A tryptophan stands out on a loop of the target, a nucleotide pyrophosphohydrolase, its broad aromatic ring next to a proline in a stretch rich in arginines. The binder is a helical minibinder of 79 residues. Every structure described here is computed, and every effect on binding comes from a calculated score of the interface rather than an experiment.

Target sequence: MSENVIDAAHLARQREWSHNTFGPGLRTDGNLDHIAKEAEEVRADPTDLKEWVDIILLALDGAWRTGAEPQQIIDAIIEKQERNTARTWPDRRTVDRNKAIEHQREESL

Starting binder: MSATMRRLIELARRIIDGEATQEEANEFYRLFVRAYKRRHGIPLDDEEQFDRIFDLFAGILMDSDDEEKAERLLRRYLQ

The predicted pose of the binder on its target:
């Protein structure tokens, strides 16, 4: 067993702790208010991993409070990531400022 | 609906459906940037906000599961 795997069992233990500490059911408003506070801390120090991790944990808490099982949450993350990466994205270097300037000149004629 | 908005929605649909070419994805971004700059009074040759505008655009692609949501997000930023 890998000691550093965040898998369904790991999430289930986190969910159990949260359920015991804060109670069952939806806690959407409080959870989102907490995320908003953490987002401000990230803006103040974007490289502080601790504040980003707080947001990750709060988002997971929101996810399992929807009724989703831990494995469903993991599957949804993987599916979303795969969907995003499978899409054709603009090449950031190809759509640089030179192309934006050229488009403007053509429109001005 | 403007011709630009109509094209933006169609390009978003093609990206969502996996039909878009690289040129179409680049066209989608260029049209979005032009419309965004016009809406917000940013000169077209002002490149200072490139990263911020690209990040807004990326959010549309990440958040749009279907054409309807893509249209709602595009209207939110461009109207």
């Amino acid at each position: 067993m890998s000691e550093n795997v965040i898998d369904a069992a790991h999430l289930a233990r986190q969910r159990e702790w949260s359920h015991n500490t804060f109670g069952p059911g939806l806690r959407t408003d409080g959870n989102l208010d907490h995320i908003a506070k953490e987002a401000e801390e990230v803006r103040a120090d974007p490289t502080d991993l601790k504040e980003w991790v707080d947001i990750i944990l709060l988002a997971l808490d929101g996810a399992w409070r929807t009724g989703a099982e831990p494995q469903q949450i993991i599957d949804a993350i993987i599916e979303k990531q795969e969907r995003n990466t499978a899409r054709t994205w603009p090449d950031r270097r190809t759509v640089d400022r030179n192309k934006a300037i050229e488009h403007q000149r053509e429109e001005s004629l | 609906m403007s011709a630009t908005m109509r094209r933006l929605i169609e390009l978003a649909r093609r990206i969502i459906d996996g039909e878009a070419t690289q040129e179409e994805a680049n066209e989608f971004y260029r049209l979005f940037v032009r419309a965004y700059k016009r809406r917000h009074g940013i000169p077209l040759d002002d490149e200072e906000q490139f990263d911020r505008i690209f990040d807004l655009f990326a959010g549309i692609l990440m958040d749009s599961d279907d054409e309807e949501k893509a249209e709602r997000l595009l209207r939110r930023y461009l109207q």

Q: What does I15K, in the binder's first helix, do to the starting design?

A: The mutant ranks worse. I15 rests against target R87, whereas with lysine the binder cannot be placed reliably. A positive charge beside an arginine is probably a poor exchange for a nonpolar contact.

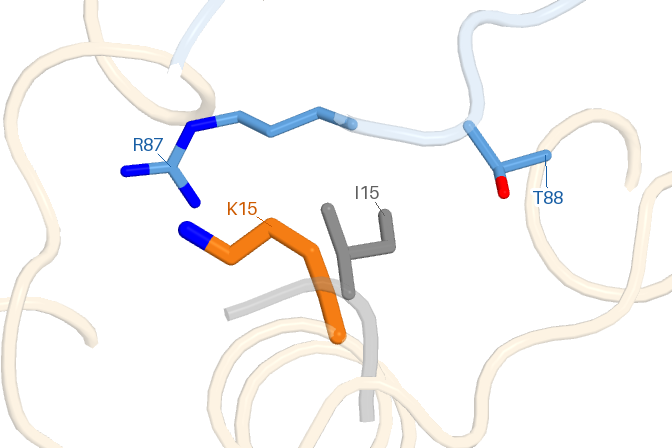
Binder substitution I15K with target R87 and T88, showing the old side chain in gray, the new one in orange and target residues in blue. The close-ups each come from a single predicted structure, whose polar contacts are dashed; the discussion ignores those that don't recur across predictions.

Q: What happens with T21I, in a binder loop, together with A25Y in the second helix?

A: Predicted binding is weaker. T21 only grazes target T88, but A25 nestles against target T88, W89 and P90. The mutant has no dependable bound structure. Tyrosine may be too big for the space that alanine fills, although this pair cannot separate the two substitutions.

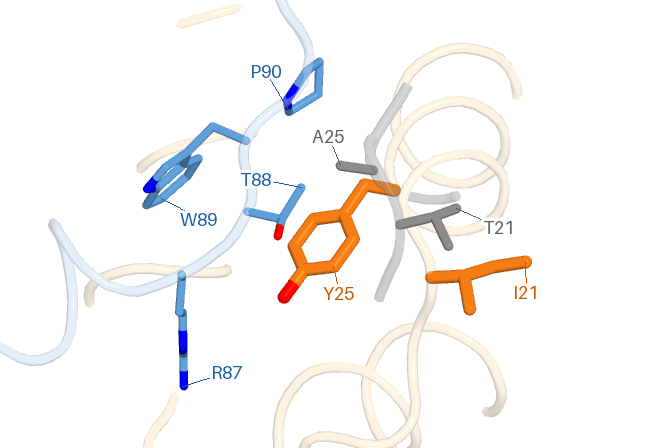
Binder substitutions A25Y and T21I, with target R87, T88, W89 and P90.

Q: How does I16N, in the first helix, fare?

A: It ranks about the same and is not kept. Isoleucine merely brushes target R87, while the asparagine amide makes a hydrogen bond to it. Elsewhere, binder F50 gains contact with target V95, and binder S64 loses its backbone hydrogen bond to R87. The gains and the loss may cancel.

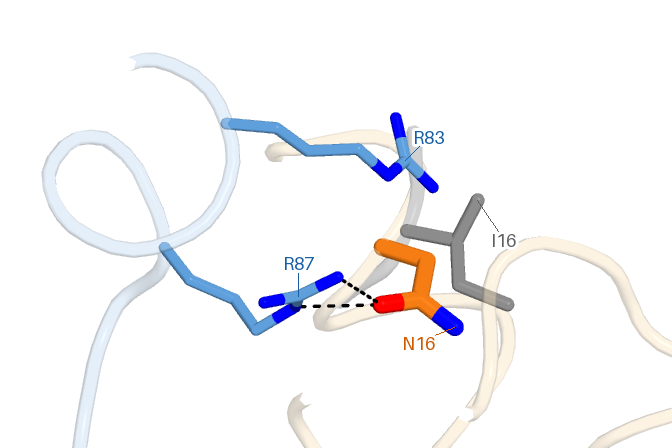
Binder substitution I16N, with target R83 and R87.

Q: And I16L, at the same position?

A: This mutant is inferior by the score. The faint contact with target R87 gives way to an uncertain placement of the whole binder. Leucine is about as large and hydrophobic as isoleucine, so shape may matter, but the contacts do not explain why asparagine is tolerated and leucine is not.

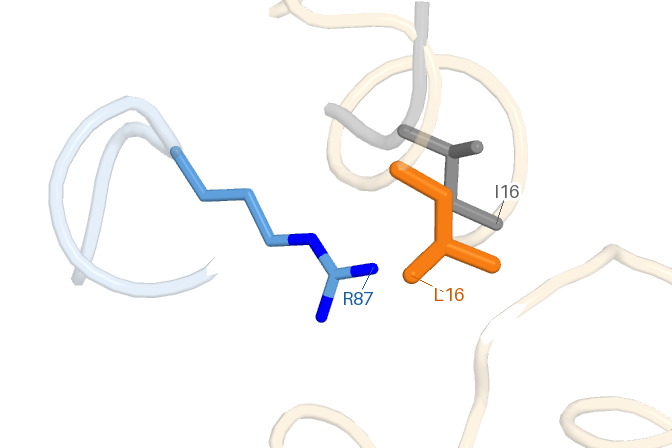
Binder substitution I16L, with target R87.

Q: What comes of pairing E47W, in a loop, with M62S in the third helix?

A: The mutant is expected to be a far weaker binder, and no convincing complex emerges. E47 hardly reaches target R97, whereas M62 lies against target N84 and W89 and makes a backbone hydrogen bond to target K80. Serine is probably too short to cover the tryptophan, though the bulky new ring at position 47 could also contribute.

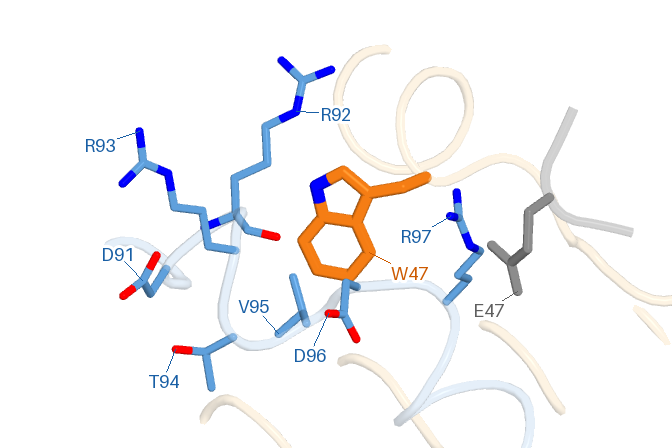
Binder substitution E47W, with the mutant laid onto the earlier design's pose and target D91 through R97 drawn.

Q: What does A25F do on its own in the second helix?

A: It is predicted to weaken binding. The alanine methyl group fits against target T88, W89 and P90, and with phenylalanine the binder finds no reliable position. As this substitution is made alone, it supports the inference that the spot has too little room for a ring.

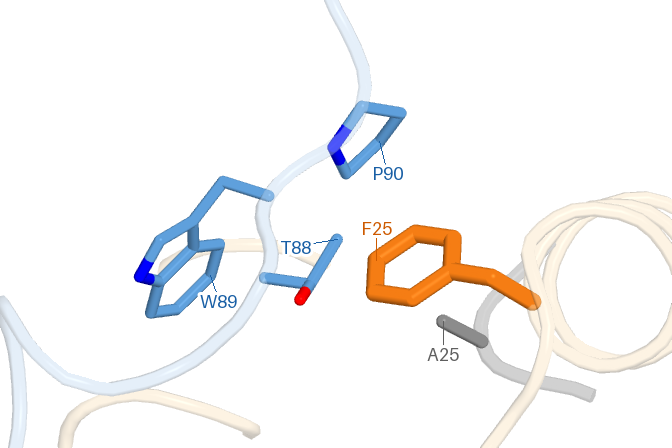
Binder substitution A25F, with target T88, W89 and P90.

Q: How does the third helix take A58Y and L61F together?

A: The pair ranks worse. Both original residues touch target W89, and L61 also makes a backbone hydrogen bond to target R87. Aromatic rings can stack on tryptophan, but here the bound arrangement becomes uncertain. Crowding by either ring, or both, is a plausible cause.

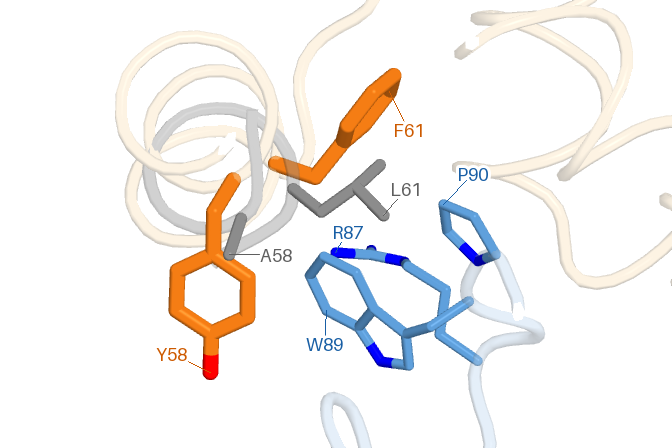
Binder substitutions L61F and A58Y, with target R87, W89 and P90.

Q: What is the effect of A58D, which puts an acid in the third helix?

A: Predicted binding is essentially unchanged, so the starting design remains the best design so far. Aspartate keeps alanine's contact with target W89, while binder F50 loses touch with target R92. A short side chain seems acceptable here even when charged.

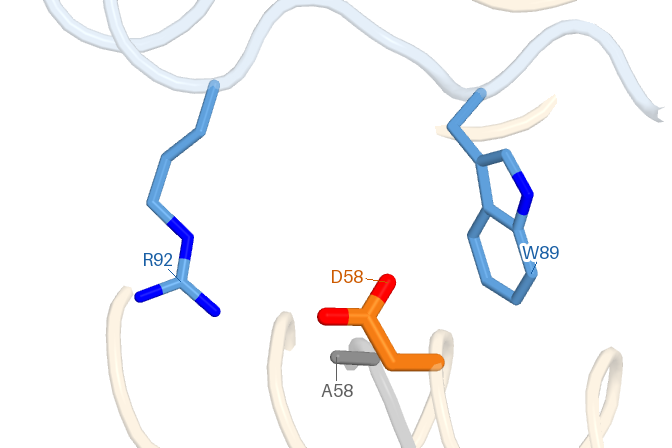
Binder substitution A58D, with target W89 and R92.

Q: And what of A58T?

A: It ranks better and is carried forward. Threonine still lies against target W89, and binder F54 gains contact with target V95. Its small, uncharged, branched side chain may fill the space beside the tryptophan more fully than alanine, without the cost of shielding aspartate's charge from water.

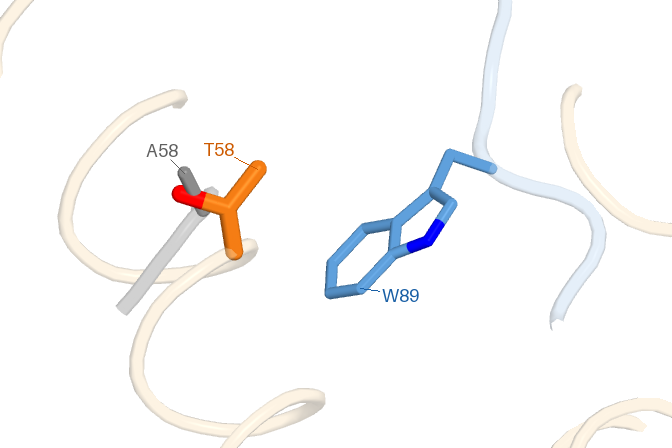
Binder substitution A58T, with target W89.

Q: With T58 in place, what does F28A in the second helix do?

A: Predicted binding is stronger, and F28A joins the best design so far. Neither phenylalanine nor alanine has a lasting contact with the target here. Instead, binder I16 now settles against target R87 and makes a backbone hydrogen bond to it, and binder A20 gains a backbone hydrogen bond to target T88. Removing the ring may let this part of the binder sit closer to the target loop.

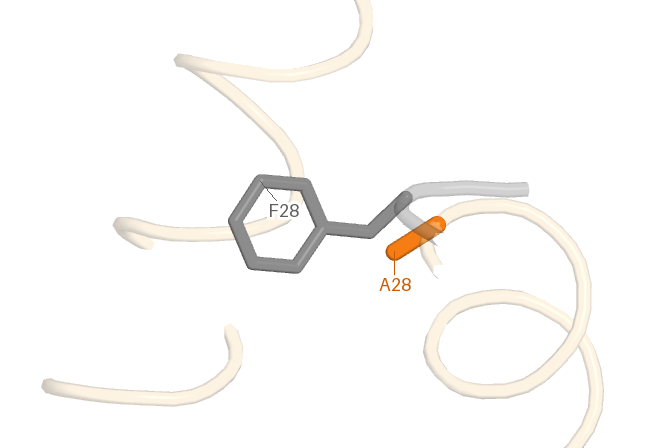
Binder substitution F28A, with no target residue near enough to draw.

Q: What follows from Q22S in the second helix plus M62Y in the third?

A: The mutant is far inferior by the score. Q22 lies against target T88 and hydrogen-bonds to the backbone of target W89, while the shorter serine scarcely reaches T88. The binder shifts: Y62 contacts target R87 through P90, with hydrogen bonds to R87 and T88 replacing the backbone bond from M62 to target K80.

Binder D63 picks up a backbone bond to K80, but binder I15 and I16 lose their hold on R87, and binder R52 comes near the like-charged target R43. Losing the glutamine anchor may permit this shift, though the substitutions are not separated.

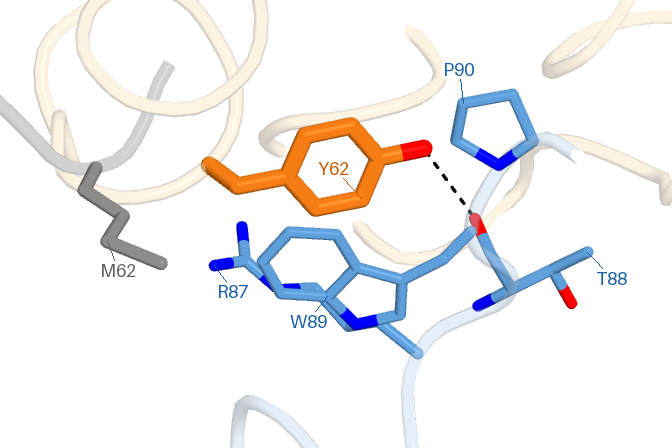
Binder substitution M62Y, with the old binder laid onto the new pose and target R87, T88, W89 and P90 drawn.

Q: How does A25S, in the second helix, compare with the best design so far?

A: The two rank about level, and alanine stays. Serine preserves the contacts with target T88, W89 and P90 and adds a hydrogen bond to the T88 backbone. Binder E47 gains a salt bridge to target R97, while binder T58 loses a contact with target P90. Serine seems small enough to fit, but the added polar contacts bring no net gain.

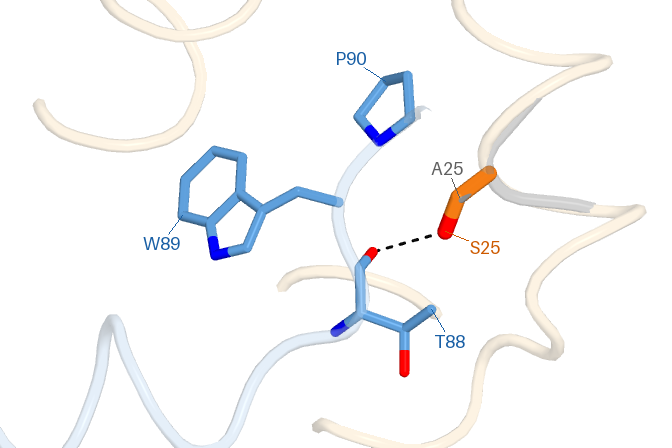
Binder substitution A25S, with target T88, W89 and P90.

Q: What about A20Y, in the loop between the first two helices?

A: Predicted binding is much weaker. A20 makes a backbone hydrogen bond to target T88, and with tyrosine there is no trustworthy bound structure. Such a bond needs the chains to approach closely, which a large ring may prevent.

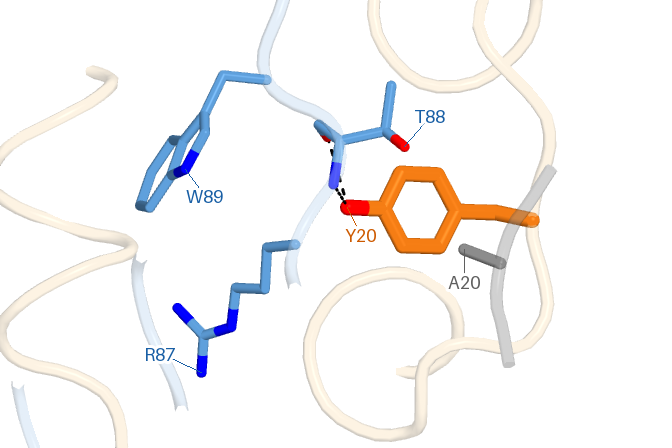
Binder substitution A20Y, with target R87, T88 and W89.

Q: What happens when I16E in the first helix accompanies A25Y in the second?

A: The mutant ranks far worse and cannot be positioned with confidence. Beforehand, I16 holds target R87 through close contact and a backbone hydrogen bond, and A25 meets target T88, W89 and P90. Glutamate could in principle pair with the arginine, but any such benefit is not evident. A ring at position 25 is again suspect, while the share due to I16E is unknown.

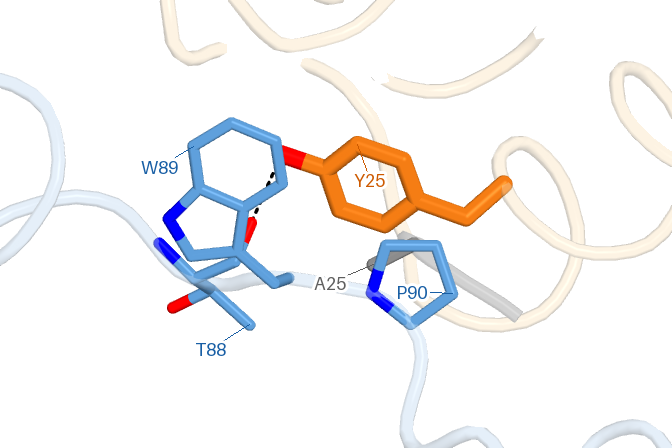
Binder substitution A25Y, with target T88, W89 and P90.

Q: How does E67A, in the fourth helix, turn out?

A: It leaves predicted binding about where it was and is not adopted. Neither residue engages the target steadily, so this negative charge appears to matter little to the interface.

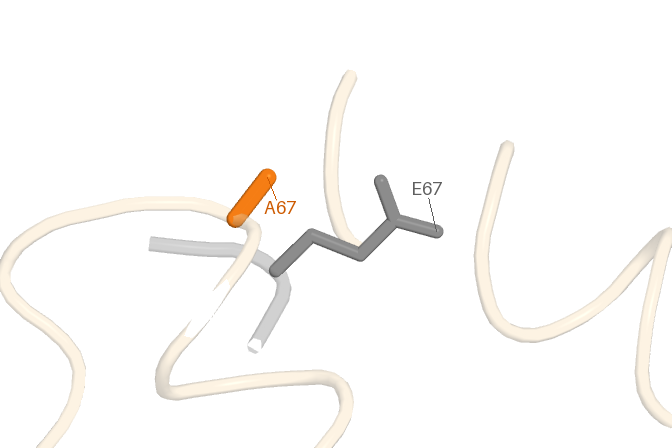
Binder substitution E67A, with no target residue near enough to draw.

Q: What do P43K, in a loop, and F50Y, in the third helix, do together?

A: The mutant is comparable by the score, and neither substitution is kept. Binder position 43 has no stable target contact either way. F50 touches target R92, V95 and D96, of which the more polar tyrosine retains only V95. Binder Y29 and V33 gain contacts with target R92 and V95, respectively, while binder N26 and F54 lose V95 and binder T58 loses target P90. The packing seems to be redistributed without improving.

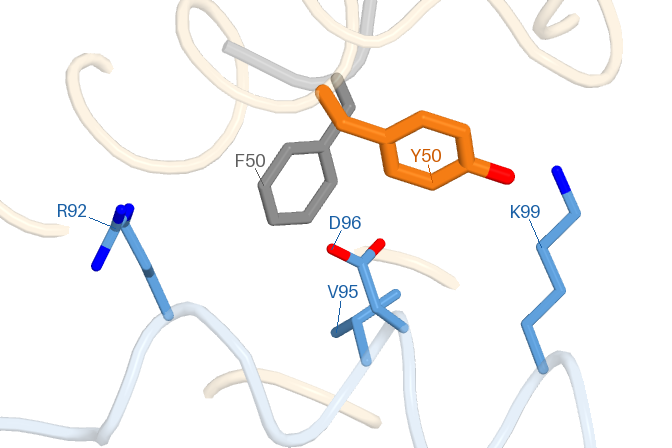
Binder substitution F50Y, with target R92, V95, D96 and K99.

Q: What results from G18A, in the loop after the first helix, combined with M62Y in the third helix?

A: The mutant is expected to be a stronger binder, and both substitutions are kept. Glycine only skims target A86, whereas alanine rests against it. Y62 preserves methionine's backbone hydrogen bond to target K80 and its contact with target W89, and also lies against target K80 and N84. Binder N26 gains a hydrogen bond to target T94, and binder F54 and L61 reach target D91 and P90, respectively.

The added methyl group and the broad ring plausibly cover more of the target, but neither can take the credit alone. Since M62Y ranks far worse alongside Q22S, the accompanying substitution evidently matters.

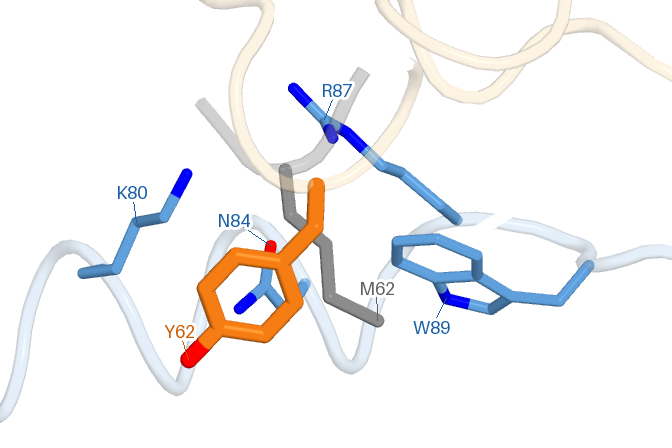
Binder substitution M62Y, with target K80, N84, R87 and W89.

The best design overall carries G18A, F28A, A58T and M62Y. It ranks far better than the start, and its interface is predicted with confidence.

Final binder: MSATMRRLIELARRIIDAEATQEEANEAYRLFVRAYKRRHGIPLDDEEQFDRIFDLFTGILYDSDDEEKAERLLRRYLQ

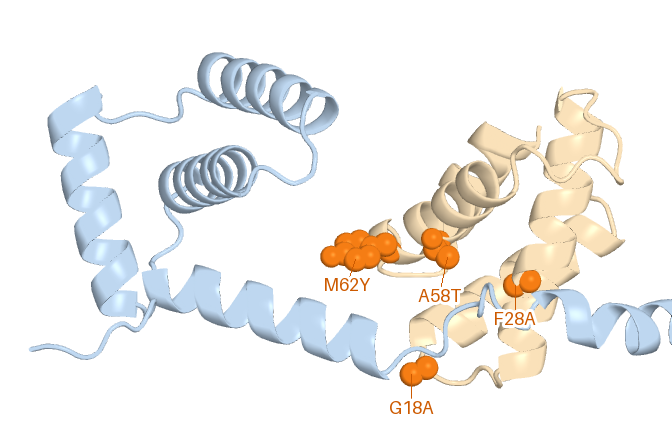
The whole final complex, with the target in pale blue, the binder in pale orange and the side chains that differ from the start as orange spheres.

The predictions favor a binder that surrounds target W89 and P90 while hydrogen-bonding to the backbone of their loop. Binder A25, T58, L61 and Y62 meet the tryptophan, and the rings of binder Y29, F54 and F57 cover the proline. The amides of binder Q22 and N26 reach the target backbone, and nonpolar binder I15 and I16 lie against target R87. Acids complement the basic surroundings, with binder D51 and D55 pairing with target R92, and binder D65 with target K80 and R83. Many of these roles rest on the modelled structure alone.

On the binder, the predictions favor small residues at positions 20 and 25, threonine at 58, alanine at 28 outside the contact surface, and alanine at 18 together with tyrosine at 62. They disfavor rings at 20 or 25, lysine at 15 and leucine at 16. Less certainly, because the evidence comes from paired substitutions, they also argue against serine at 22 or 62 and against placing rings at both 58 and 61.